# Reading a Nanobody Interface, Mutation by Mutation

Today's target is an ABC transporter related protein from Chlorobiaceae.

Target sequence: MNCITLKDLHFSYPGTINVFSGLDMQIKDGEKAGITGTNGAGKSTLFLLLMGLLKPQCGTISLWNQSMKTEQDFKQARLKTGFLFQDPDDQLFCPSVEEDIAFALLNRGVRKDEALRKVDAICDRFAIGHLRKRVPFHLSWGQKRLVSLAGILITQPELLLLDEPTAGADERVVSTIVEYLGSYGGTVIISSHDRDFLAATCSSHYHLQESRFESVH

Starting nanobody, numbered sequentially along the chain: DVQLVESGGGLVQPGGSLRLSCAASGRTISDDSMGWFRQAPGKAREFVVAINAFGATRDAVSLEGRFTISRDNAKNTVYLQINSLRPEDTAVYYCASIVGLGYVLSSNALYYKYWGQGTLVTVSS

Structure prediction before any mutation:
């Protein structure tokens, strides 16, 4: 059963070259997929299309075998999806780390006491409890990465889209991410230039180049 | 059809202030992240300031806090307050929206789905 299916997907930004010209792609439920490609190959654009932030010129996007035809379709899919933006400052906005990590649960109506217990648990898992009262913008880049990841994982998504998750991270941060992904049972797509990280976390590997999404041995 | 319409531009003296408005129609923007961008003649479009659906803001560091965004969801309108105007602030100012992820607070123009036609601000030299 496929988590993601793209059929004949075409996309370009206004006034620019085509990013995708007839892209086909399939990712199975539970697959841990690593994606490589050159700069400008469209790795971040792919994630934005899967999130419904960009609209393809033609072709289809299906998530969990449901065609994404309307904003409401994407809105429902986003409830099961965790997206780690390449720039953590795009998704960290609360006055404290604790609030940023709890945000998705509170926004879904989870009671504050229950949300804080889940924050406790994930902060312990990532060894970031000492950061909980800090202002997120003042954190190191690696700390911001772990806080961002904690905030998207706290809702236990079924699909993770990770855009350059180890960029700028020290060895301890990378090891924490590798360890977490080793026990994660959902579907993961990781865009990264870090081949060792992809080898440690992904079981299938793909190269993305313009309109080709091809398995790599 | 979704439309964003900017107004309030015009000619101002250096050191002055100006308030731009962005009225949205065809969609309620209360759940959207909104941003202001500008484009000076012969230059690339650049980020000015953004506000997410929850009231948090982010501004371009190079603009030194002179630009303040606010929103009035009851009027479906976003504002840009520009203070201590300088000749280099002369540009067409654009309002833009990120649909579907109201928590996002981004300077990346590629995330913005809808754009206004712009309003010209001219600061006399």
């Amino acid at each position: 059963m496929n988590c993601i299916t793209l059929k004949d997907l075409h996309f370009s930004y206004p006034g620019t070259i085509n990013v995708f010209s007839g892209l086909d792609m399939q990712i199975k439920d539970g697959e841990k997929a690593g994606i490589t490609g050159t700069n400008g190959a469209g790795k971040s654009t792919l994630f934005l299309l899967l999130m419904g932030l960009l609209k393809p010129q033609c072709g289809t996007i299906s998530l969990w075998n449901q065609s994404m035809k309307t904003e409401q379709d994407f809105k429902q899919a986003r409830l099961k999806t965790g997206f780690l933006f390449q720039d953590p400052d795009d998704q960290l906005f609360c006055p404290s780390v604790e609030e940023d990590i709890a945000f998705a649960l509170l926004n879904r109506g989870v009671r504050k006491d229950e949300a804080l217990r889940k924050v406790d648990a994930i902060c312990d898992r990532f060894a970031i409890g000492h950061l909980r009262k800090r202002v997120p913008f003042h954190l190191s880049w690696g700390q911001k990465r772990l806080v961002s990841l904690a905030g998207i994982l706290i809702t236990q998504p079924e699909l993770l889209l990770l855009d350059e998750p180890t960029a700028g991270a020290d060895e301890r941060v990378v090891s924490t991410i590798v360890e977490y992904l080793g026990s994660y049972g959902g579907t993961v797509i990781i865009s990264s230039h870090d081949r060792d990280f992809l080898a440690a976390t992904c079981s299938s590997h793909y190269h993305l180049q313009e309109s080709r999404f091809e398995s790599v041995h | 059809d979704v439309q964003l319409v900017e107004s309030g531009g015009g000619l101002v003296q250096p050191g002055g202030s100006l308030r731009l408005s962005c009225a949205a129609s065809g969609r309620t923007i209360s759940d959207d992240s909104m941003g202001w961008f500008r484009q000076a003649p012969g230059k690339a479009r650049e980020f000015v300031v953004a506000i997410n659906a929850f009231g948090a803001t982010r501004d371009a560091v190079s603009l030194e806090g002179r630009f303040t965004i606010s929103r009035d969801n009851a009027k479906n309108t976003v504002y840009l307050q520009i203070n201590s105007l300088r000749p280099e602030d002369t540009a067409v100012y654009y309002c833009a929206s990120i649909v579907g992820l109201g928590y996002v607070l981004s300077s990346n123009a590629l995330y913005y789905k809808y754009w206004g036609q712009g309003t010209l601000v001219t600061v006399s030299s």

Every structure and every outcome described here is computed; none has been measured in an experiment.

## CDR3 between Arg78 and Asp90

The first mutant carries two mutations in the binder's CDR3: leucine 101 to arginine and leucine 105 to aspartate. In the starting design, Leu101 packs against the target's Met51, Leu53 and Arg78, while Leu105 pairs backbone to backbone with the target's Asp90. What would you expect?

The mutant ranks far worse, and the starting design remains the running best. The model gives no dependable placement for either new residue. A likely reason is charge: each mutation puts a like charge near a charged target residue, arginine by Arg78 and aspartate by Asp90.

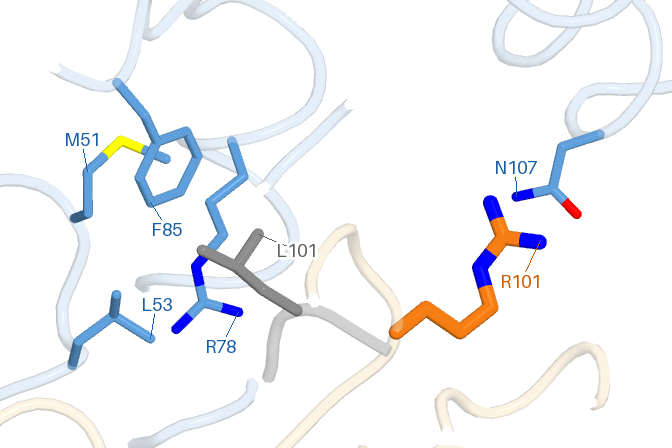
Leucine 101 to arginine, laid onto the earlier design's pose, with the old side chain in gray, the new one in orange and the target's Met51, Leu53, Arg78, Phe85 and Asn107 in blue. Here and below, any dashes link polar atoms that lie close in one sampled model; the text follows the consensus of the predictions, so the two can differ.

Next come tyrosine 103 to tryptophan and leucine 105 to isoleucine, again in CDR3. Tyr103 lies against the target's Gln91, Phe93 and Phe103; Leu105 has its backbone pairing with Asp90.

The prediction hardly moves, so the running best stays. Trp103 keeps Phe93 and Phe103 but lets go of Gln91, and Ile105 keeps the backbone pairing. Nearby, Val99 gains contact with the target's Glu71, while Gly100 loses its backbone hydrogen bond to Arg78. Perhaps the outcome is level because both swaps preserve the general character of the side chain, one aromatic and one greasy.

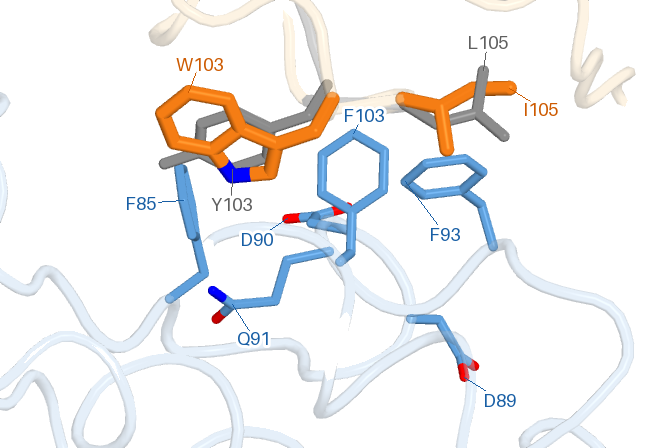
Tyrosine 103 to tryptophan and leucine 105 to isoleucine, with the target's Phe85, Asp89, Asp90, Gln91, Phe93 and Phe103.

The same tryptophan returns with a different partner: tyrosine 103 to tryptophan, now with asparagine 52 to glutamine in CDR2. Asn52 only grazes the target's Phe93, and Tyr103 has the contacts we just saw.

This time predicted affinity decreases sharply, and the running best is unchanged. Yet Gln52 packs on Phe93, Trp103 still covers Phe93 and Phe103, and the binder's Lys113 picks up contacts with Gly52 and Leu53. Against that, Ala56 leaves Phe93 and Gly100 loses its bond to Arg78. These contacts don't clearly explain so large a drop. Suspicion leans toward Gln52, since Trp103 was tolerated beside Ile105, but nothing here isolates it.

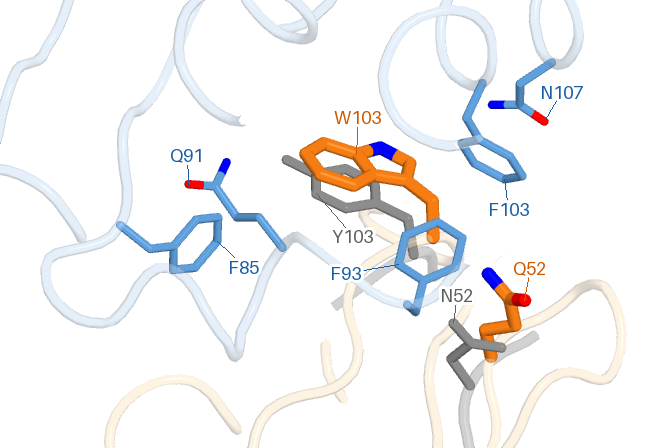
Tyrosine 103 to tryptophan and asparagine 52 to glutamine, with the target's Phe85, Gln91, Phe93, Phe103 and Asn107.

Now leucine 105 to isoleucine is paired with lysine 113 to alanine, near the end of CDR3. Leu105 offers its backbone to Asp90; Lys113 has no steady contact with the target.

This mutant comes out ahead in the prediction and becomes the running best, so Ile105 and Ala113 are carried forward. Ile105 keeps the backbone pairing and adds packing on Phe93, while Ala113 lightly brushes Leu53 and Leu54. Elsewhere, the binder's Ile98 settles on Leu53 and Leu101 reaches Phe85. The gain may reflect better greasy contact, though the two mutations can't be separated.

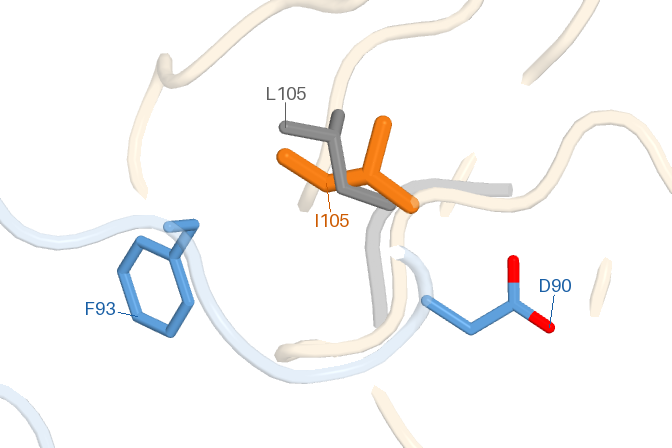
Leucine 105 to isoleucine, with the target's Asp90 and Phe93.

## Phe54 of CDR2 and the two flanks of CDR3

The next mutant has phenylalanine 54 to tyrosine in CDR2 and tyrosine 111 to glycine in CDR3. Phe54 packs on the target's Phe93 and Phe103. Tyr111 lies against Leu48, Phe85 and Asp90, and also hydrogen-bonds to Asp90.

It ranks worse, and the running best holds. Tyr54 keeps both aromatic neighbors and even gains a hydrogen bond to Asn107. Gly111 is left grazing Leu48 and Leu53, and Ile98 loses Leu53. The missing side chain at 111 is the likelier cause, because position 54 loses no contact, but the mutations came together.

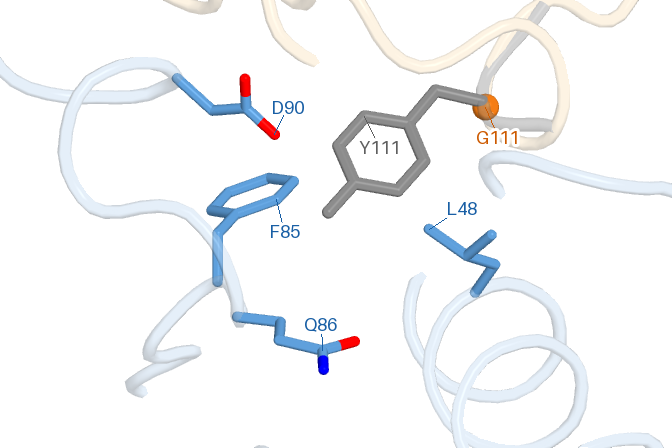
Tyrosine 111 to glycine, with the target's Leu48, Phe85, Gln86 and Asp90.

Position 54 changes again, with phenylalanine 54 to methionine, alongside valine 104 to glycine in CDR3. Phe54 still sits on Phe93 and Phe103, and Val104 packs on Phe85.

The mutant is expected to have much reduced affinity, so nothing is carried forward. Neither new residue is placed with confidence, which leaves no contacts to compare. One plausible reading is lost packing, since methionine has no aromatic ring and glycine has no side chain.

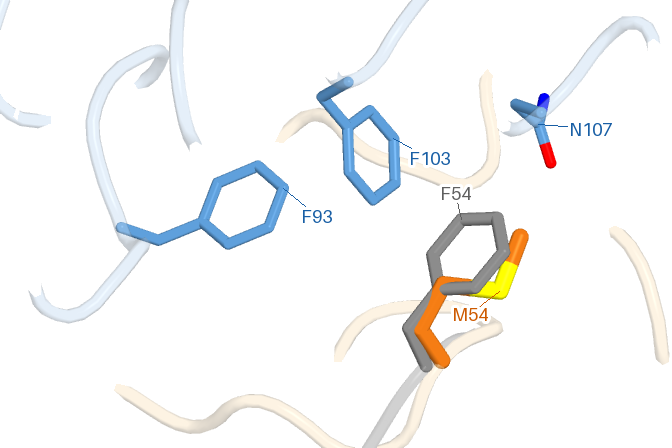
Phenylalanine 54 to methionine, with the target's Phe93, Phe103 and Asn107.

Back in CDR3, we have valine 99 to methionine and leucine 101 to tyrosine. Val99 merely grazes Gly52 and Leu53; Leu101 packs on Met51, Leu53, Arg78 and Phe85.

Predicted affinity increases. This is the new running best, now with Met99 and Tyr101. Met99 packs on Leu53, Leu54 and Lys55, and Tyr101 covers the same residues leucine did. Tyr103 exchanges Gln91 for a hydrogen bond to Asn107, and Val104 adds contact with Asp90. The longer methionine probably helps by reaching more of the surface, though the share due to Tyr101 is unknown.

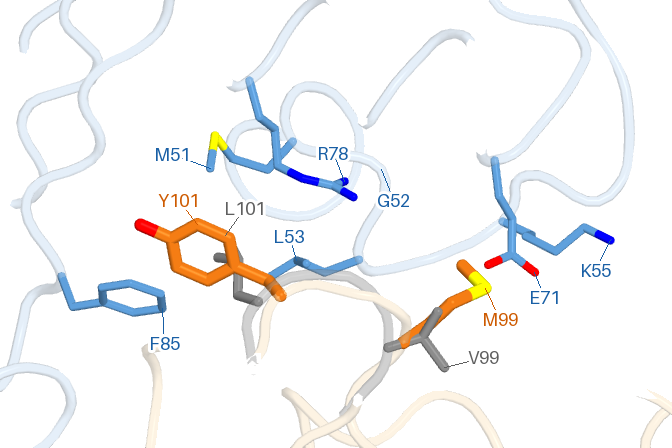
Leucine 101 to tyrosine and valine 99 to methionine, with the target's Met51, Gly52, Leu53, Lys55, Glu71, Arg78 and Phe85.

The following mutant combines tyrosine 111 to phenylalanine, which removes only a hydroxyl, with alanine 113 to threonine. Tyr111 packs on Leu48, Phe85 and Asp90 and hydrogen-bonds to Asp90; Ala113 barely meets Leu53 and Leu54.

Small as these changes look, the mutant ranks far lower, and the running best stands. Phe111 keeps the packing but not the hydrogen bond. Thr113 gains a hydrogen bond to the backbone of Leu53, while Met99 comes away from that same leucine. The lost polar contact with Asp90 may matter, but threonine could share the blame.

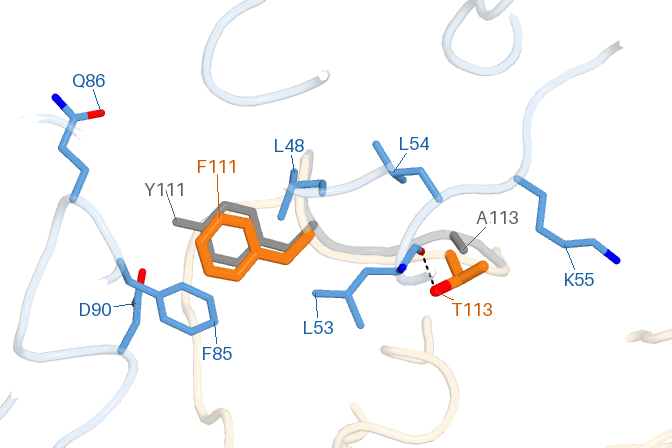
Tyrosine 111 to phenylalanine and alanine 113 to threonine, with the target's Leu48, Leu53, Leu54, Lys55, Phe85, Gln86 and Asp90.

## Arg58 and the acidic pair Asp87 and Asp90

We turn to CDR2, with alanine 56 to glutamine and arginine 58 to histidine. Ala56 packs on the target's Phe93, and Arg58 forms salt bridges with Asp87 and Asp90.

The mutant falls far behind in the prediction and is not kept. Gln56 still packs on Phe93, but His58 makes no steady contact. Ile105 gains Phe93, while Ile98 and Met99 lose Leu53 and Tyr103 loses its hydrogen bond to Asn107. The lost salt bridges offer a natural explanation, as histidine is usually a weaker positive partner than arginine.

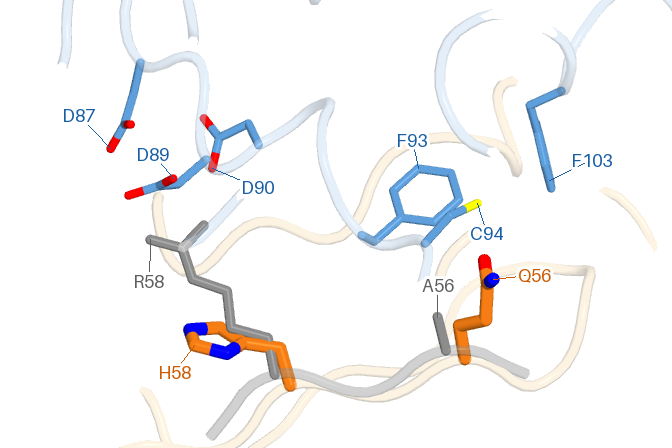
Alanine 56 to glutamine and arginine 58 to histidine, with the target's Asp87, Asp89, Asp90, Phe93, Cys94 and Phe103.

Arginine 58 to leucine follows, together with tyrosine 101 to phenylalanine. Arg58 has its acidic partners, and Tyr101 packs on Met51, Leu53, Arg78 and Phe85.

Again the ranking is far worse, with the running best untouched. Phe101 keeps every contact of Tyr101, whereas Leu58 finds nothing steady. Contacts also disappear between Phe54 and Asn107, Met99 and Leu53, and Tyr103 and Asn107. An uncharged leucine cannot replace the salt bridges, which probably counts for much of the loss.

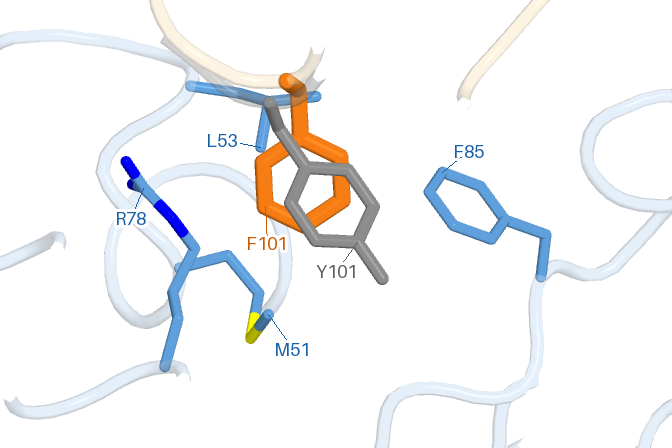
Tyrosine 101 to phenylalanine, with the target's Met51, Leu53, Arg78 and Phe85.

## Tyr103 over the helix, Leu110 beside Tyr13

Here the CDR3 mutations are tyrosine 103 to phenylalanine and leucine 110 to lysine. Tyr103 packs on Phe103, Ala104 and Asn107 of the target and hydrogen-bonds to Asn107; Leu110 rests on Tyr13.

The result is a near tie, and the running best remains. Phe103 of the binder gives up the hydrogen bond but adds contact with the target's Phe93, and Lys110 still packs on Tyr13. Curiously, Arg58 loses its salt bridges to Asp87 and Asp90, bonding instead to the backbone of Leu92. Retained aromatic packing may explain the level result at 103.

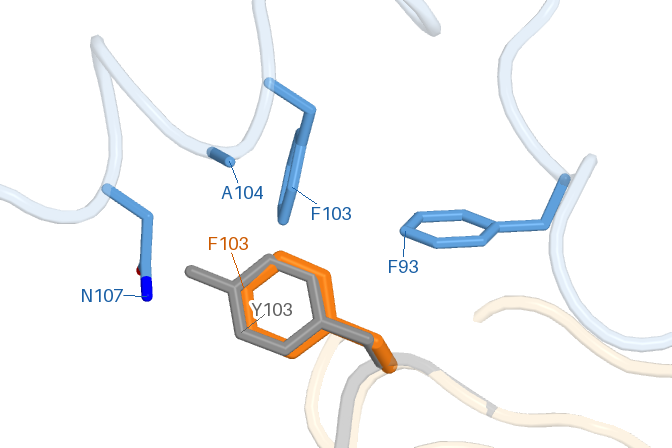
Tyrosine 103 to phenylalanine, with the target's Phe93, Phe103, Ala104 and Asn107.

Another mutant has tyrosine 103 to valine and serine 106 to arginine. Tyr103 has the helix contacts just described, and Ser106 packs on and hydrogen-bonds to Asp90.

It is expected to reduce affinity greatly, and the running best stays in place. The model settles on no reliable position for Val103 or Arg106. Valine lacks the aromatic ring that phenylalanine preserved, a possible reason, but the effect of Arg106 remains unseparated.

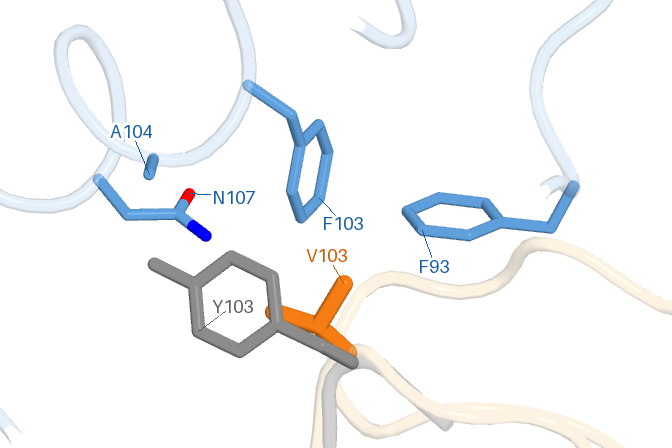
Tyrosine 103 to valine, with the target's Phe93, Phe103, Ala104 and Asn107.

## CDR2 and CDR3 revisited

Arginine 58 to valine now joins tyrosine 101 to valine. The old residues bring the salt bridges to Asp87 and Asp90, and the packing on Met51, Leu53, Arg78 and Phe85.

The mutant ranks much lower, leaving the running best as it was. Val58 has no steady contact, and Val101 keeps only Leu53 and Arg78. Tyr103 also loses its bond to Asn107, and Val104 its contact with Asp90. Lost charge at 58 and lost size at 101 both fit, and they can't be told apart.

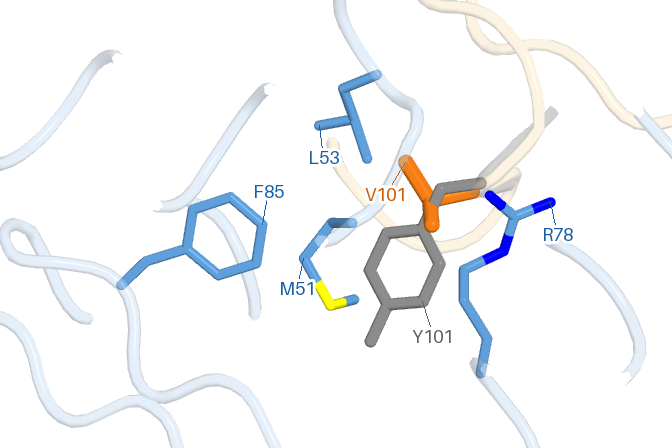
Tyrosine 101 to valine, with the target's Met51, Leu53, Arg78 and Phe85.

In CDR2, asparagine 52 to glutamine comes with phenylalanine 54 to serine. Asn52 grazes Phe93; Phe54 packs on Phe93, Phe103 and Asn107.

Predicted affinity drops steeply, and neither mutation is retained. Gln52 packs on Phe93, but Ser54 has no steady contact. Ile98 and Met99 leave Leu53, and Tyr103 loses its bond to Asn107. Small, polar serine is a poor substitute for an aromatic ring here, although Gln52 may contribute.

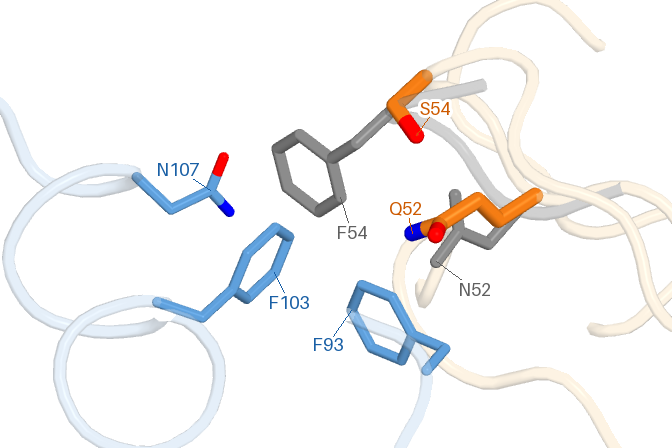
Phenylalanine 54 to serine and asparagine 52 to glutamine, with the target's Phe93, Phe103 and Asn107.

Consider isoleucine 105 to leucine, a return to the starting residue, with tyrosine 111 to arginine. Ile105 pairs through its backbone with Asp90, while Tyr111 packs on Leu48, Phe85 and Asp90 and hydrogen-bonds to Asp90.

Despite the opposite charges of arginine and Asp90, this mutant comes out far behind, and the running best survives. Arg111 does form a salt bridge with Asp90 and still packs on Leu48 and Phe85; Leu105 keeps its backbone pairing. Only Met99's contact with Leu53 is lost elsewhere. The contacts don't account for the size of the fall, though the loss of an aromatic ring at 111 may play a part.

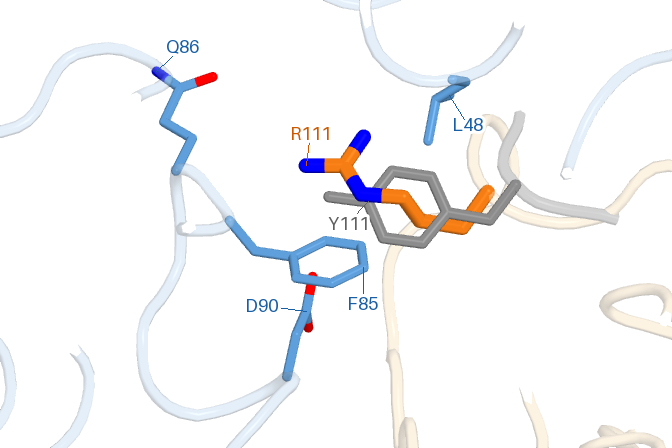
Tyrosine 111 to arginine, with the target's Leu48, Phe85, Gln86 and Asp90.

Finally, tyrosine 103 to phenylalanine is combined with leucine 110 to arginine. Tyr103 has its packing and hydrogen bond on the helix, and Leu110 its contact with Tyr13.

The ranking is essentially unchanged, so the running best stays. Phe103 retains the packing on the target's Phe103, Ala104 and Asn107 without the hydrogen bond, and Arg110 still packs on Tyr13. As before, keeping the aromatic ring seems to be enough.

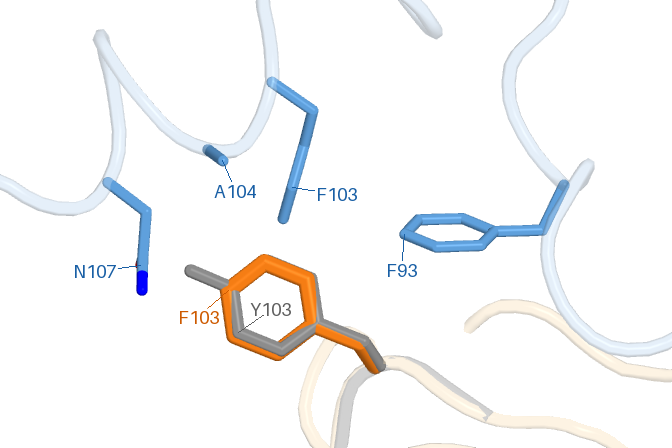
Tyrosine 103 to phenylalanine, with the target's Phe93, Phe103, Ala104 and Asn107.

## The design that remains

The overall best is the starting nanobody with Met99, Tyr101, Ile105 and Ala113. It ranks far better than the start in the prediction.

Final nanobody: DVQLVESGGGLVQPGGSLRLSCAASGRTISDDSMGWFRQAPGKAREFVVAINAFGATRDAVSLEGRFTISRDNAKNTVYLQINSLRPEDTAVYYCASIMGYGYVISSNALYYAYWGQGTLVTVSS

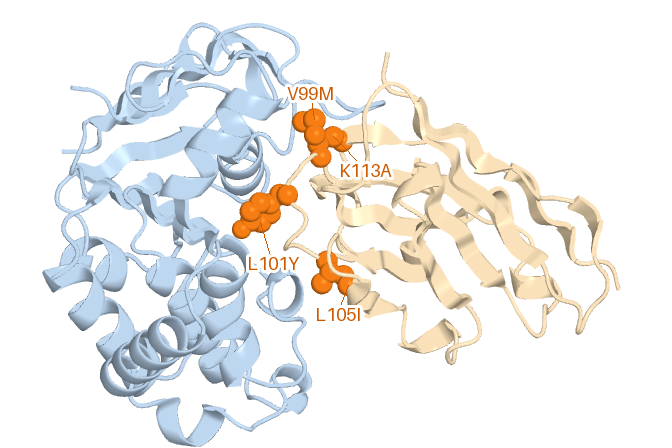
The whole final complex, with the target in pale blue, the binder in pale orange and the side chains that differ from the start as orange spheres.

## What this target wants from a binder

The predictions favor an aromatic side chain at 54, facing Phe93 and Phe103. Tyrosine kept those contacts, while the mutants with methionine or serine fell far. At 103, an aromatic ring also seems sufficient: phenylalanine held level twice, and tryptophan once, but the valine mutant dropped.

Arginine at 58 suits the acidic pair Asp87 and Asp90. Histidine, leucine and valine all came with large losses, though always beside another mutation, and one level mutant lost the salt bridges while keeping the arginine. Tyrosine at 111 is favored too, since glycine, phenylalanine and arginine all came with lower rankings.

Around Leu53, the predictions favor methionine at 99 and tyrosine at 101, adopted together. Arginine at 101, near Arg78, is best avoided, as is aspartate at 105, near Asp90, although those two were tested only as a pair. Isoleucine at 105 and alanine at 113 arrived together in a better mutant, so their separate value is open.

Position 110, beside Tyr13, looks permissive, with leucine, lysine and arginine ranking alike. Asparagine 52 is safer left alone, because both glutamine mutants fell sharply, again with partners. In short, the predictions favor aromatic rings on the Phe93 and Phe103 surface, positive charge toward Asp87 and Asp90, and greasy reach over Leu53.